Nanobody designs against Cx9C motif-containing protein 4

The target was the mitochondrial Cx9C motif-containing protein 4 from leotiomyceta, possibly a single domain of it: MPLKNDIATEQPCHSKACAIQDCLAKNNYSEEKCRSQVDALYDCCNAFYEKNGDDATSVSCPKAHLLRLKMKQRSEERQA

The starting nanobody, numbered sequentially rather than by an antibody scheme, was: EVQLVESGGGLVQAGGSLRLSCVASGIDSHHHFPAWYRQPPGNERDWVATIYKDEPNYADSVKGRFTVSRDNAKNTLYLQMNSLEPEDTATYYCWDVINEIWGQGTLVTVSS

Predicted complex (target, then binder):
């Protein structure tokens, strides 16, 4: 599914959140196996906040401040 | 700033019931992927139940006995445990995959 359509829907980033649940169910809820799906949600949520401002809300997204902290931590983990 | 706090654990006889609560703070009322895990003494954490948009899923070992639910207005996740067995003895944790955070755990001991 296209990322842009997800951020324009009534439930922004919903499909990315569903993908995380699907991955967890397939992997016996081993969160380490589903980190790429979490990263995809974070990318979608970041685009949502860039378009709509940090005061916007989505049921599928962390608050903008928390999102950016998590993305920074994930970026640092990949470079370590 | 973001915290998950479990409560409701305790000692209960086999066949009894217990209700666990997990209160989220620092997270929007649109809480994302609450789930329950448990860690039996000396063992690894096992998944118990999850709920997403009111659709629950359960591990086979607890189906029909446990019910997960949530109250978005209170940012609270519940686990209703019925027909408890000694094998259900564990520390129960709630977890939020989006924020990658665990609660501190609440101990449930089921005596035979």
């Amino acid at each position: 599914m296209p990322l842009k359509n997800d951020i324009a829907t009534e439930q922004p980033c919903h499909s990315k959140a569903c993908a995380i649940q699907d991955c967890l169910a397939k992997n016996n809820y081993s969160e380490e196996k589903c980190r790429s799906q979490v990263d995809a949600l974070y990318d979608c949520c970041n685009a949502f906040y860039e378009k709509n401002g940090d005061d916007a809300t989505s049921v599928s997204c962390p608050k903008a401040h928390l999102l950016r902290l998590k993305m920074k931590q994930r970026s640092e983990e990949r470079q370590a | 700033e973001v915290q998950l706090v479990e409560s409701g654990g305790g000692l209960v006889q086999a066949g009894g019931s217990l209700r666990l609560s997990c209160v989220a703070s620092g997270i929007d009322s649109h809480h994302h992927f609450p789930a329950w895990y448990r860690q039996p003494p000396g063992n690894e954490r096992d998944w118990v139940a999850t709920i997403y948009k009111d659709e629950p899923n359960y591990a086979d070992s607890v189906k029909g006995r446990f019910t997960v639910s949530r109250d978005n207005a209170k940012n609270t996740l519940y686990l209703q445990m019925n027909s408890l067995e000694p094998e259900d003895t564990a520390t129960y944790y709630c977890w939020d995959v989006i924020n990658e955070i665990w609660g501190q755990g609440t101990l449930v001991t089921v005596s035979s």

All structures and binding outcomes here were computational predictions, not measurements.

The first candidate made F33Y in CDR1, where the phenylalanine had packed on target A17 and Q21. Predicted binding stayed about level, and the starting design was retained. The tyrosine only grazed target V59, so its added hydroxyl brought no evident benefit.

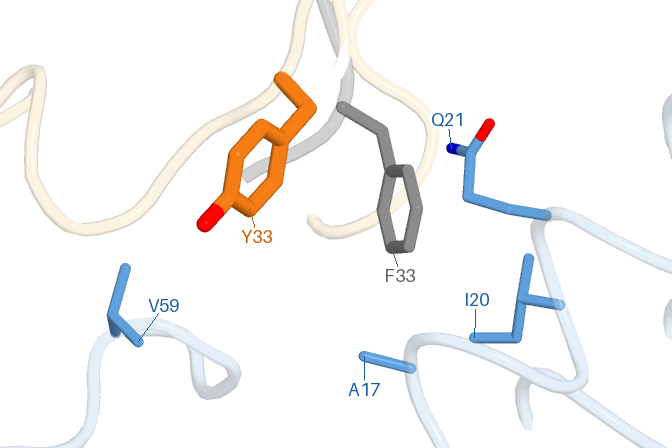
F33Y near target A17, I20, Q21 and V59, with the old side chain gray, the new one orange and target residues blue. Dashes in these pictures mark polar contacts in a single prediction; some don't hold up in repeat predictions, and the text doesn't count them.

The next candidate combined N57H in CDR2 with N99K in CDR3. N57 had brushed target Y29, and the backbone of N99 had hydrogen-bonded to target K70. The predicted interface improved, making this the best design so far. H57 remained peripheral, while K99 packed on target L66, plausibly using its long aliphatic stem. Binder I27 and D28 also gained contacts around target K63 to L66, but neither substitution could be credited alone.

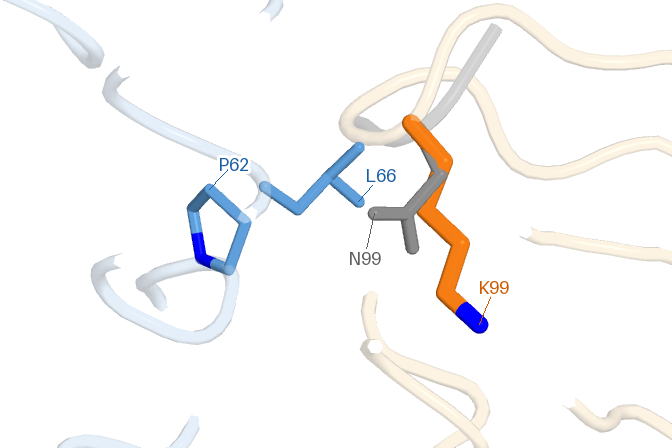
N99K beside target P62 and L66.

H32Y, F33R and V97P came next. H32 had hydrogen-bonded to the target's C61 backbone and packed on its P62, F33 had lain against target I20, Q21 and L24, and V97 against target I20. With these substitutions, predicted affinity slipped, and they were dropped. Y32 moved to target V59 and S60, P97 met target L24, and R33 hardly reached target Q21. Trading an aromatic ring for a charge beside a largely nonpolar helix face may have contributed.

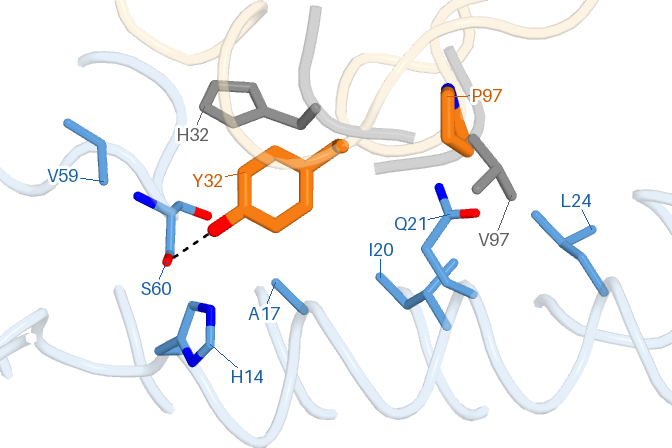
H32Y and V97P near target I20, L24, V59 and S60, with the old binder laid onto the new pose.

H32F was then tried alone, replacing the histidine that bonded to the target's C61 backbone. The change decreased predicted affinity and was not kept. No reliable pose emerged. Phenylalanine cannot make that side-chain hydrogen bond, which may have mattered in this background.

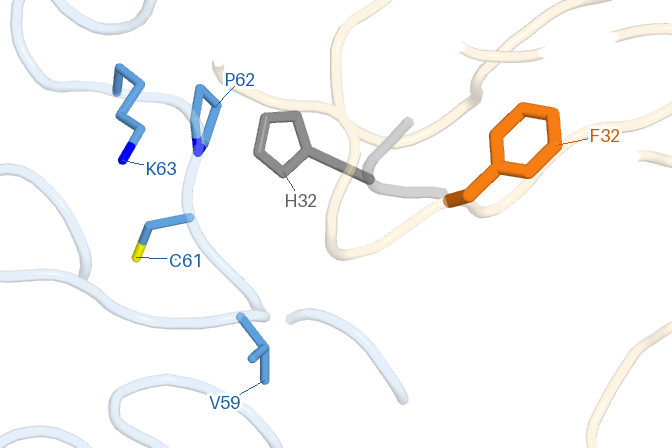
H32F with target V59, C61, P62 and K63.

Another candidate paired D28S with the reversion H57N. D28 had hydrogen-bonded to the target's K63 backbone and packed on its K63 and L66, whereas H57 had only skimmed target Q21 and Y29. Predicted binding went down, and the pair was discarded. The binder's placement was too uncertain to show which change was responsible.

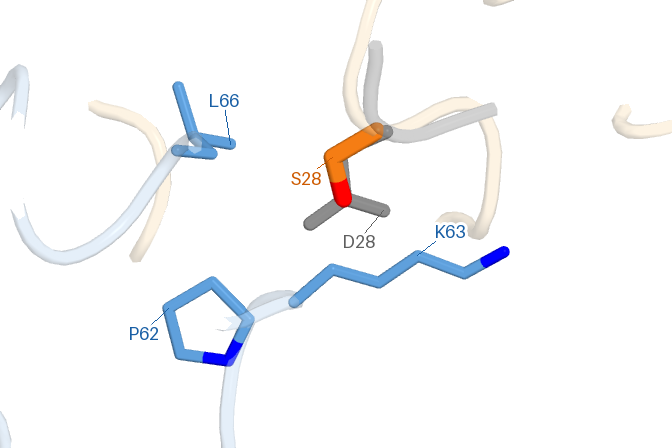
D28S near target P62, K63 and L66.

D28Y and V97M enlarged that same aspartate and the CDR3 valine resting on target I20. The predicted interface was worse than that of the best design so far, so neither was kept. Again there was no dependable pose from which to read a cause.

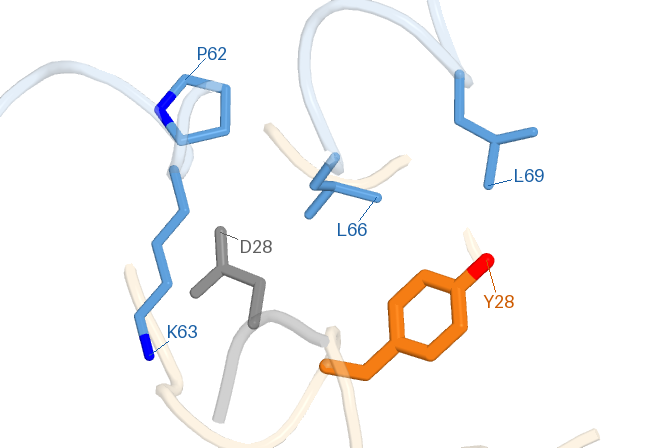
D28Y near target K63, L66 and L69.

Y52F removed a hydroxyl in CDR2, where the tyrosine had packed on target A17, C18 and Q21 and hydrogen-bonded to the backbone of C18. Predicted affinity climbed, and this became the best design so far. F52 kept the same packing partners, and binder E100 gained target V38, although binder V97 left target I20. The ring apparently supplied what this helical patch needed, and the hydrogen bond was dispensable.

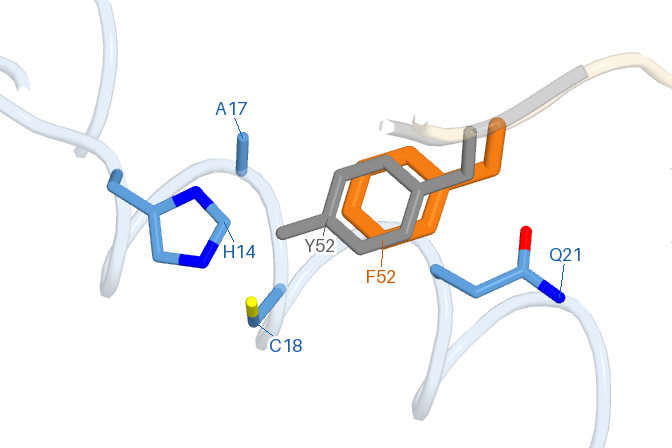
Y52F against target A17, C18 and Q21.

F52S was next combined with I98F. F52 had covered the patch just described, while I98 in CDR3 had packed on target L41 and P62 and bonded through its backbone to target Y42. Together they lowered predicted affinity and were set aside. S52 retained only target Q21, while F98 added target S60 and C61. Losing the ring at 52 may have outweighed that extra packing, or the bulkier F98 may have displaced binder V97 and E100, which both lost contacts.

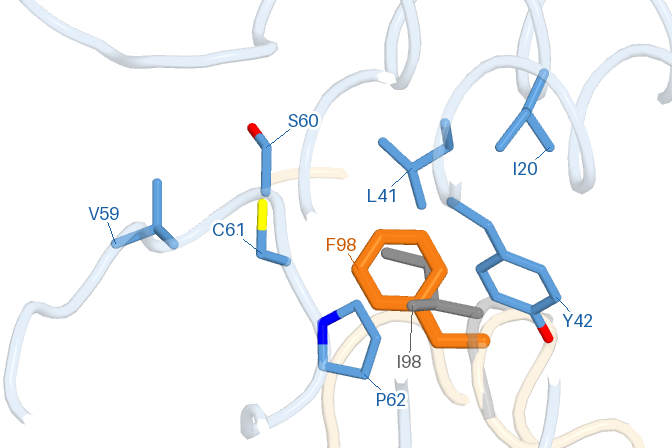
I98F among target L41, Y42, S60, C61 and P62.

The following candidate carried H32F, K53E and E100Q. H32 had packed on target P62 and K53 on target H14. E100 had touched target V38, bonded through its backbone to target K70 and formed a salt bridge with target R74. Predicted binding went up, and all three entered the best design so far. F32 packed on target V59, C61 and P62, E53 hydrogen-bonded to target H14, and Q100 exchanged the salt bridge for a hydrogen bond to target R35. Since H32F alone had fared worse earlier, its effect appeared to depend on context. Here, the histidine it replaced had already lost its bond to target C61.

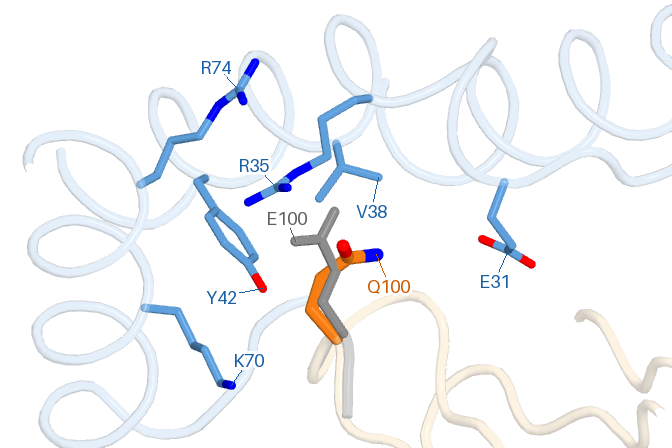
E100Q near target R35, V38, K70 and R74.

D28G and S29A were tested together in CDR1. D28 still lay against target K63 and L66, while S29 had no stable contact. The predicted interface was poorer, and the candidate was dropped. G28 only brushed target K63, A29 found no partner, and binder F32, F33 and V97 each lost some packing, perhaps because the loop shifted.

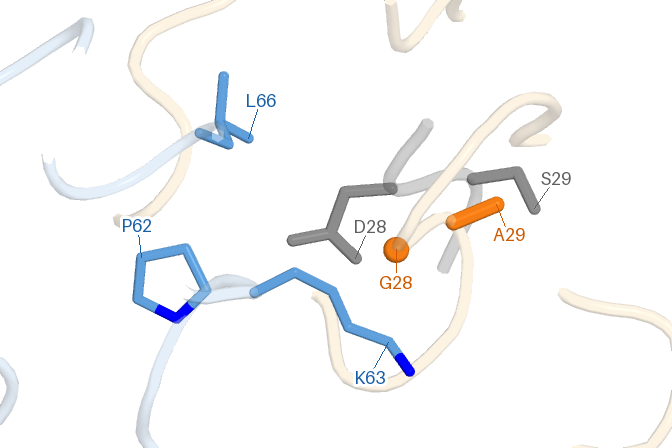
D28G and S29A near target P62, K63 and L66.

D28G was then paired with P34M, replacing the same aspartate and a proline that had no lasting target contact. Predicted affinity rose, giving a new best design so far. G28 again barely met target K63, and M34 made no steady contact. Binder I98 gained target C61, while binder F32 left target C61 and P62. The contrast with the preceding candidate pointed to a benefit from P34M, a cost from S29A, or both, possibly through loop shape.

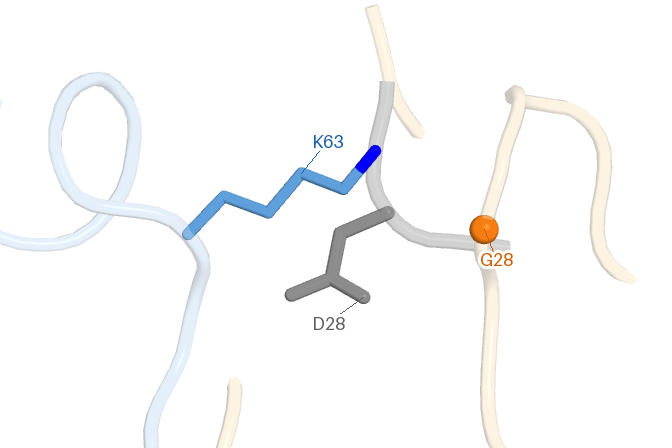
D28G beside target K63, with the old binder laid onto the new pose.

I27M and E53D changed an isoleucine that grazed target K63 and the glutamate bonded to target H14. The pair left predicted affinity essentially unaltered and was not adopted. M27 stayed marginal, and the shorter D53 lost the hydrogen bond. That bond was apparently not essential, although a new salt bridge between binder R45 and target E31 may have compensated.

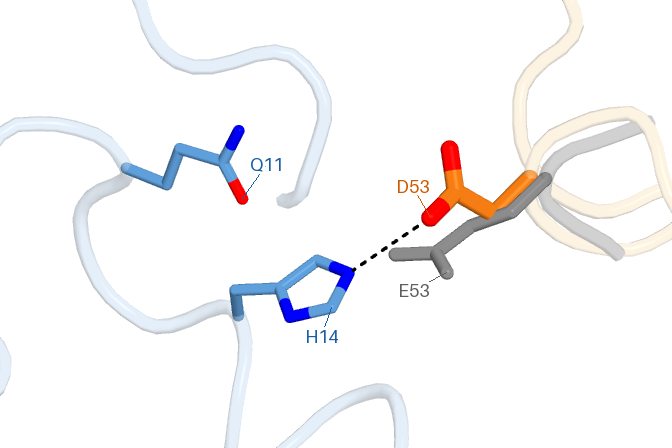
E53D near target Q11 and H14.

G28I put a branched side chain where glycine had scarcely touched target K63. Predicted binding held steady, and glycine was retained. Isoleucine made equally little contact, suggesting that this position now had room to spare.

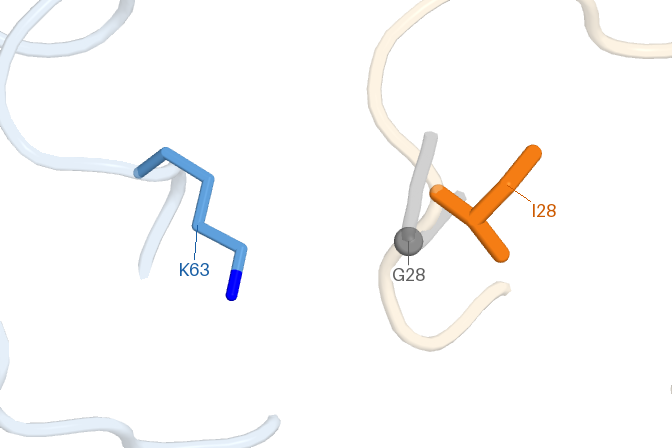
G28I beside target K63.

E53L and I98S replaced the glutamate bonded to target H14 and the isoleucine packed on target L41, C61 and P62. The predicted interface was far worse, and both were rejected. L53 still packed on target H14, without the hydrogen bond. S98 kept its backbone bond to target Y42 but lost all its packing. Since losing the bond at 53 had been tolerated before, stripping the hydrophobic side chain from 98 was the likelier cause.

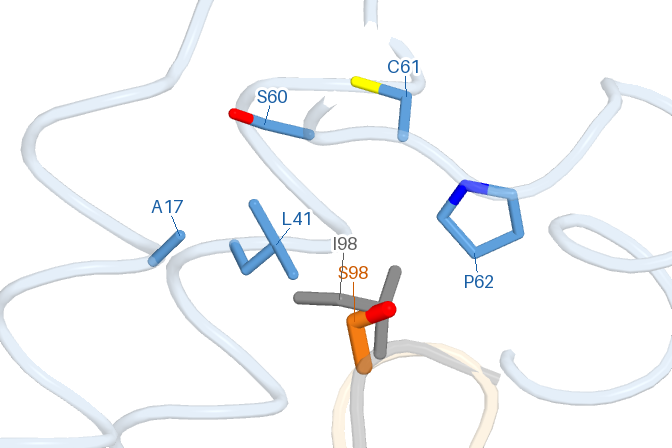
I98S near target L41, S60, C61 and P62.

F32N and Q100I followed. F32 by then packed on target H14, A17 and V59, while Q100 touched target V38 and bonded through its backbone to target K70. Predicted affinity fell, and neither was carried forward. N32 barely reached target V59, and I100 packed on target R35, V38 and R74 without the backbone bond. Either the smaller, polar residue at 32 or the nonpolar one among arginines could have been responsible.

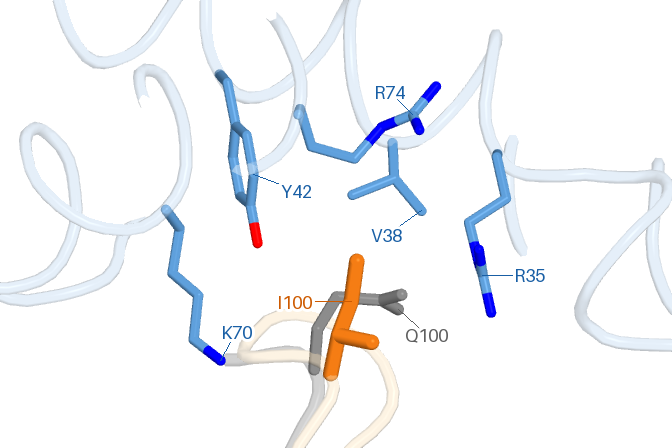
Q100I near target R35, V38, K70 and R74.

H30N and F32L altered a histidine with no persistent contact and the same phenylalanine. They made little difference to predicted affinity, so the best design so far stood. L32 only skimmed target V59 and S60, but N30 packed on target V59 and hydrogen-bonded to its backbone, possibly offsetting the lost ring.

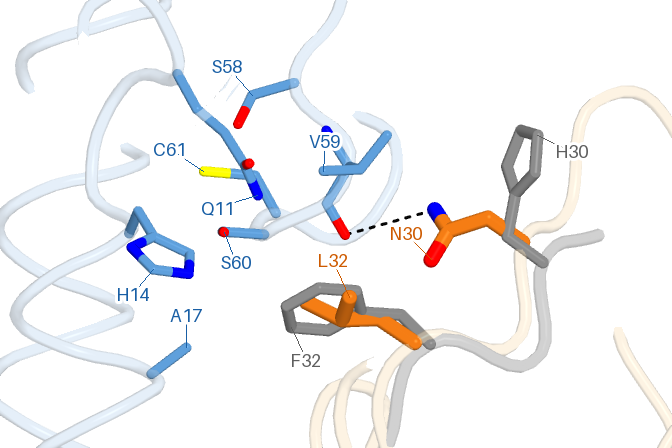
H30N and F32L near target H14, A17, V59 and S60.

Another candidate combined E53H, I98L and K99S. E53 had bonded to target H14, I98 had packed on target L41, C61 and P62, and K99 on target L66. Predicted binding weakened, and the set was dropped. H53 kept packing but no hydrogen bond, L98 traded target C61 and P62 for S60, and S99 made only glancing contacts. Poorer packing by CDR3 was a plausible reason, though no substitution was isolated.

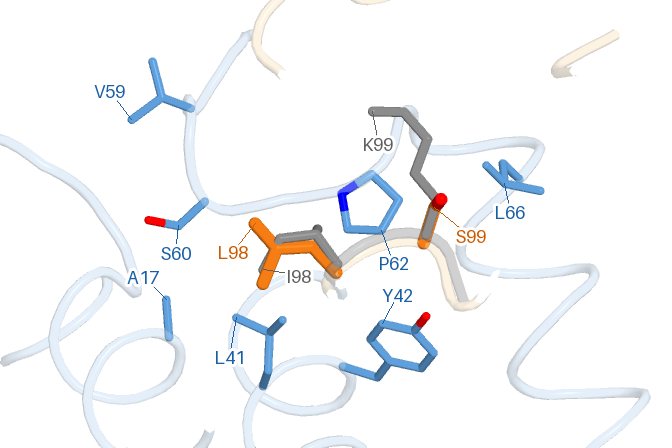
I98L and K99S near target L41, S60, P62 and L66.

H31L in CDR1 and P56L in CDR2 replaced residues without steady target contacts. The predicted interface was better, and this became the best design so far. Neither leucine engaged the target, but binder F32 and I98 both gained packing on target S60. The effect was presumably indirect, and the contacts did not reveal which substitution produced it.

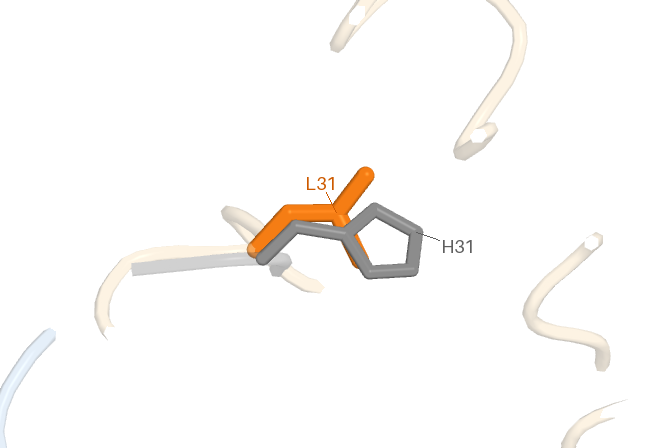
H31L, with no target residue close enough to be drawn.

F33R, F52Y and I101V were then made together. F33 had packed on target I20 and Q21, F52 on target A17, C18 and Q21, and I101 in CDR3 had brushed target K70. Predicted affinity declined, and none was kept. R33 turned to target A17 and S60, hydrogen-bonding to S60 and the V59 backbone. Y52 bonded to the target's A17 backbone but left C18, and V101 had no steady contact. As before, polar groups at 33 and 52 seemed a poor exchange for nonpolar packing.

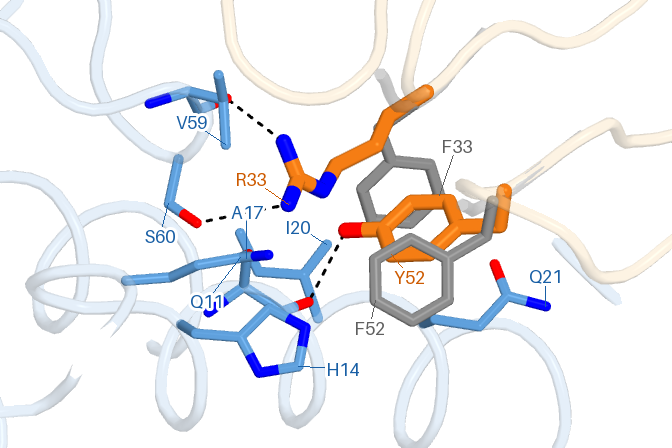
F33R and F52Y near target A17, I20, Q21, V59 and S60.

The best design overall carried D28G, H31L, H32F, P34M, Y52F, K53E, P56L, N57H, N99K and E100Q. It had a confidently modelled interface and was predicted to bind far better than the start: EVQLVESGGGLVQAGGSLRLSCVASGIGSHLFFMAWYRQPPGNERDWVATIFEDELHYADSVKGRFTVSRDNAKNTLYLQMNSLEPEDTATYYCWDVIKQIWGQGTLVTVSS

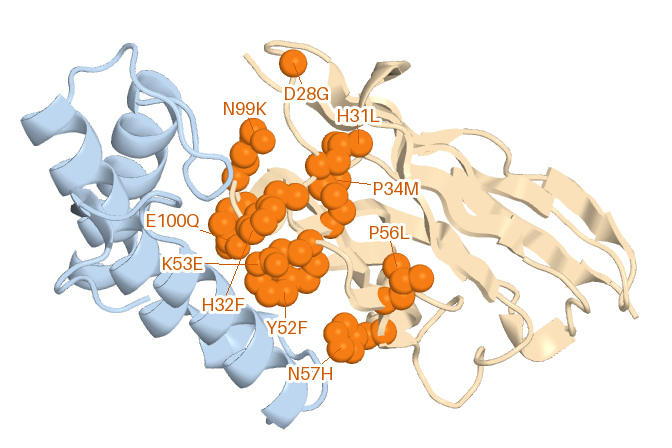
The final complex, with the target pale blue, the binder pale orange and side chains that differ from the start as orange spheres.

The predictions favored a binder with hydrophobic packing on two neighboring parts of this target. On the target helix from H14 to Q21, they preferred phenylalanine at binder 52, the only improvement traced to a single substitution, with another at 33. Between the target's L41 and its V59 to P62 loop, they favored isoleucine at binder 98, with its backbone bonded to target Y42. Phenylalanine at binder 32 bridged the first helix and that loop, though its value depended on context.

Around this core, the favored design placed binder K99 on target L66, Q100 by target V38 and K70, and E53 on target H14. Binder Y37 and W47 on target Y29, and W95 and W102 on target E31, completed the interface but were never varied. The predictions argued against serine at binder 52, 98 or 99, arginine at 33, and giving up packing for extra hydrogen bonds, although most of that evidence came from combined substitutions. They also suggested that loop positions away from the target, such as binder 31, 34 and 56, were worth varying.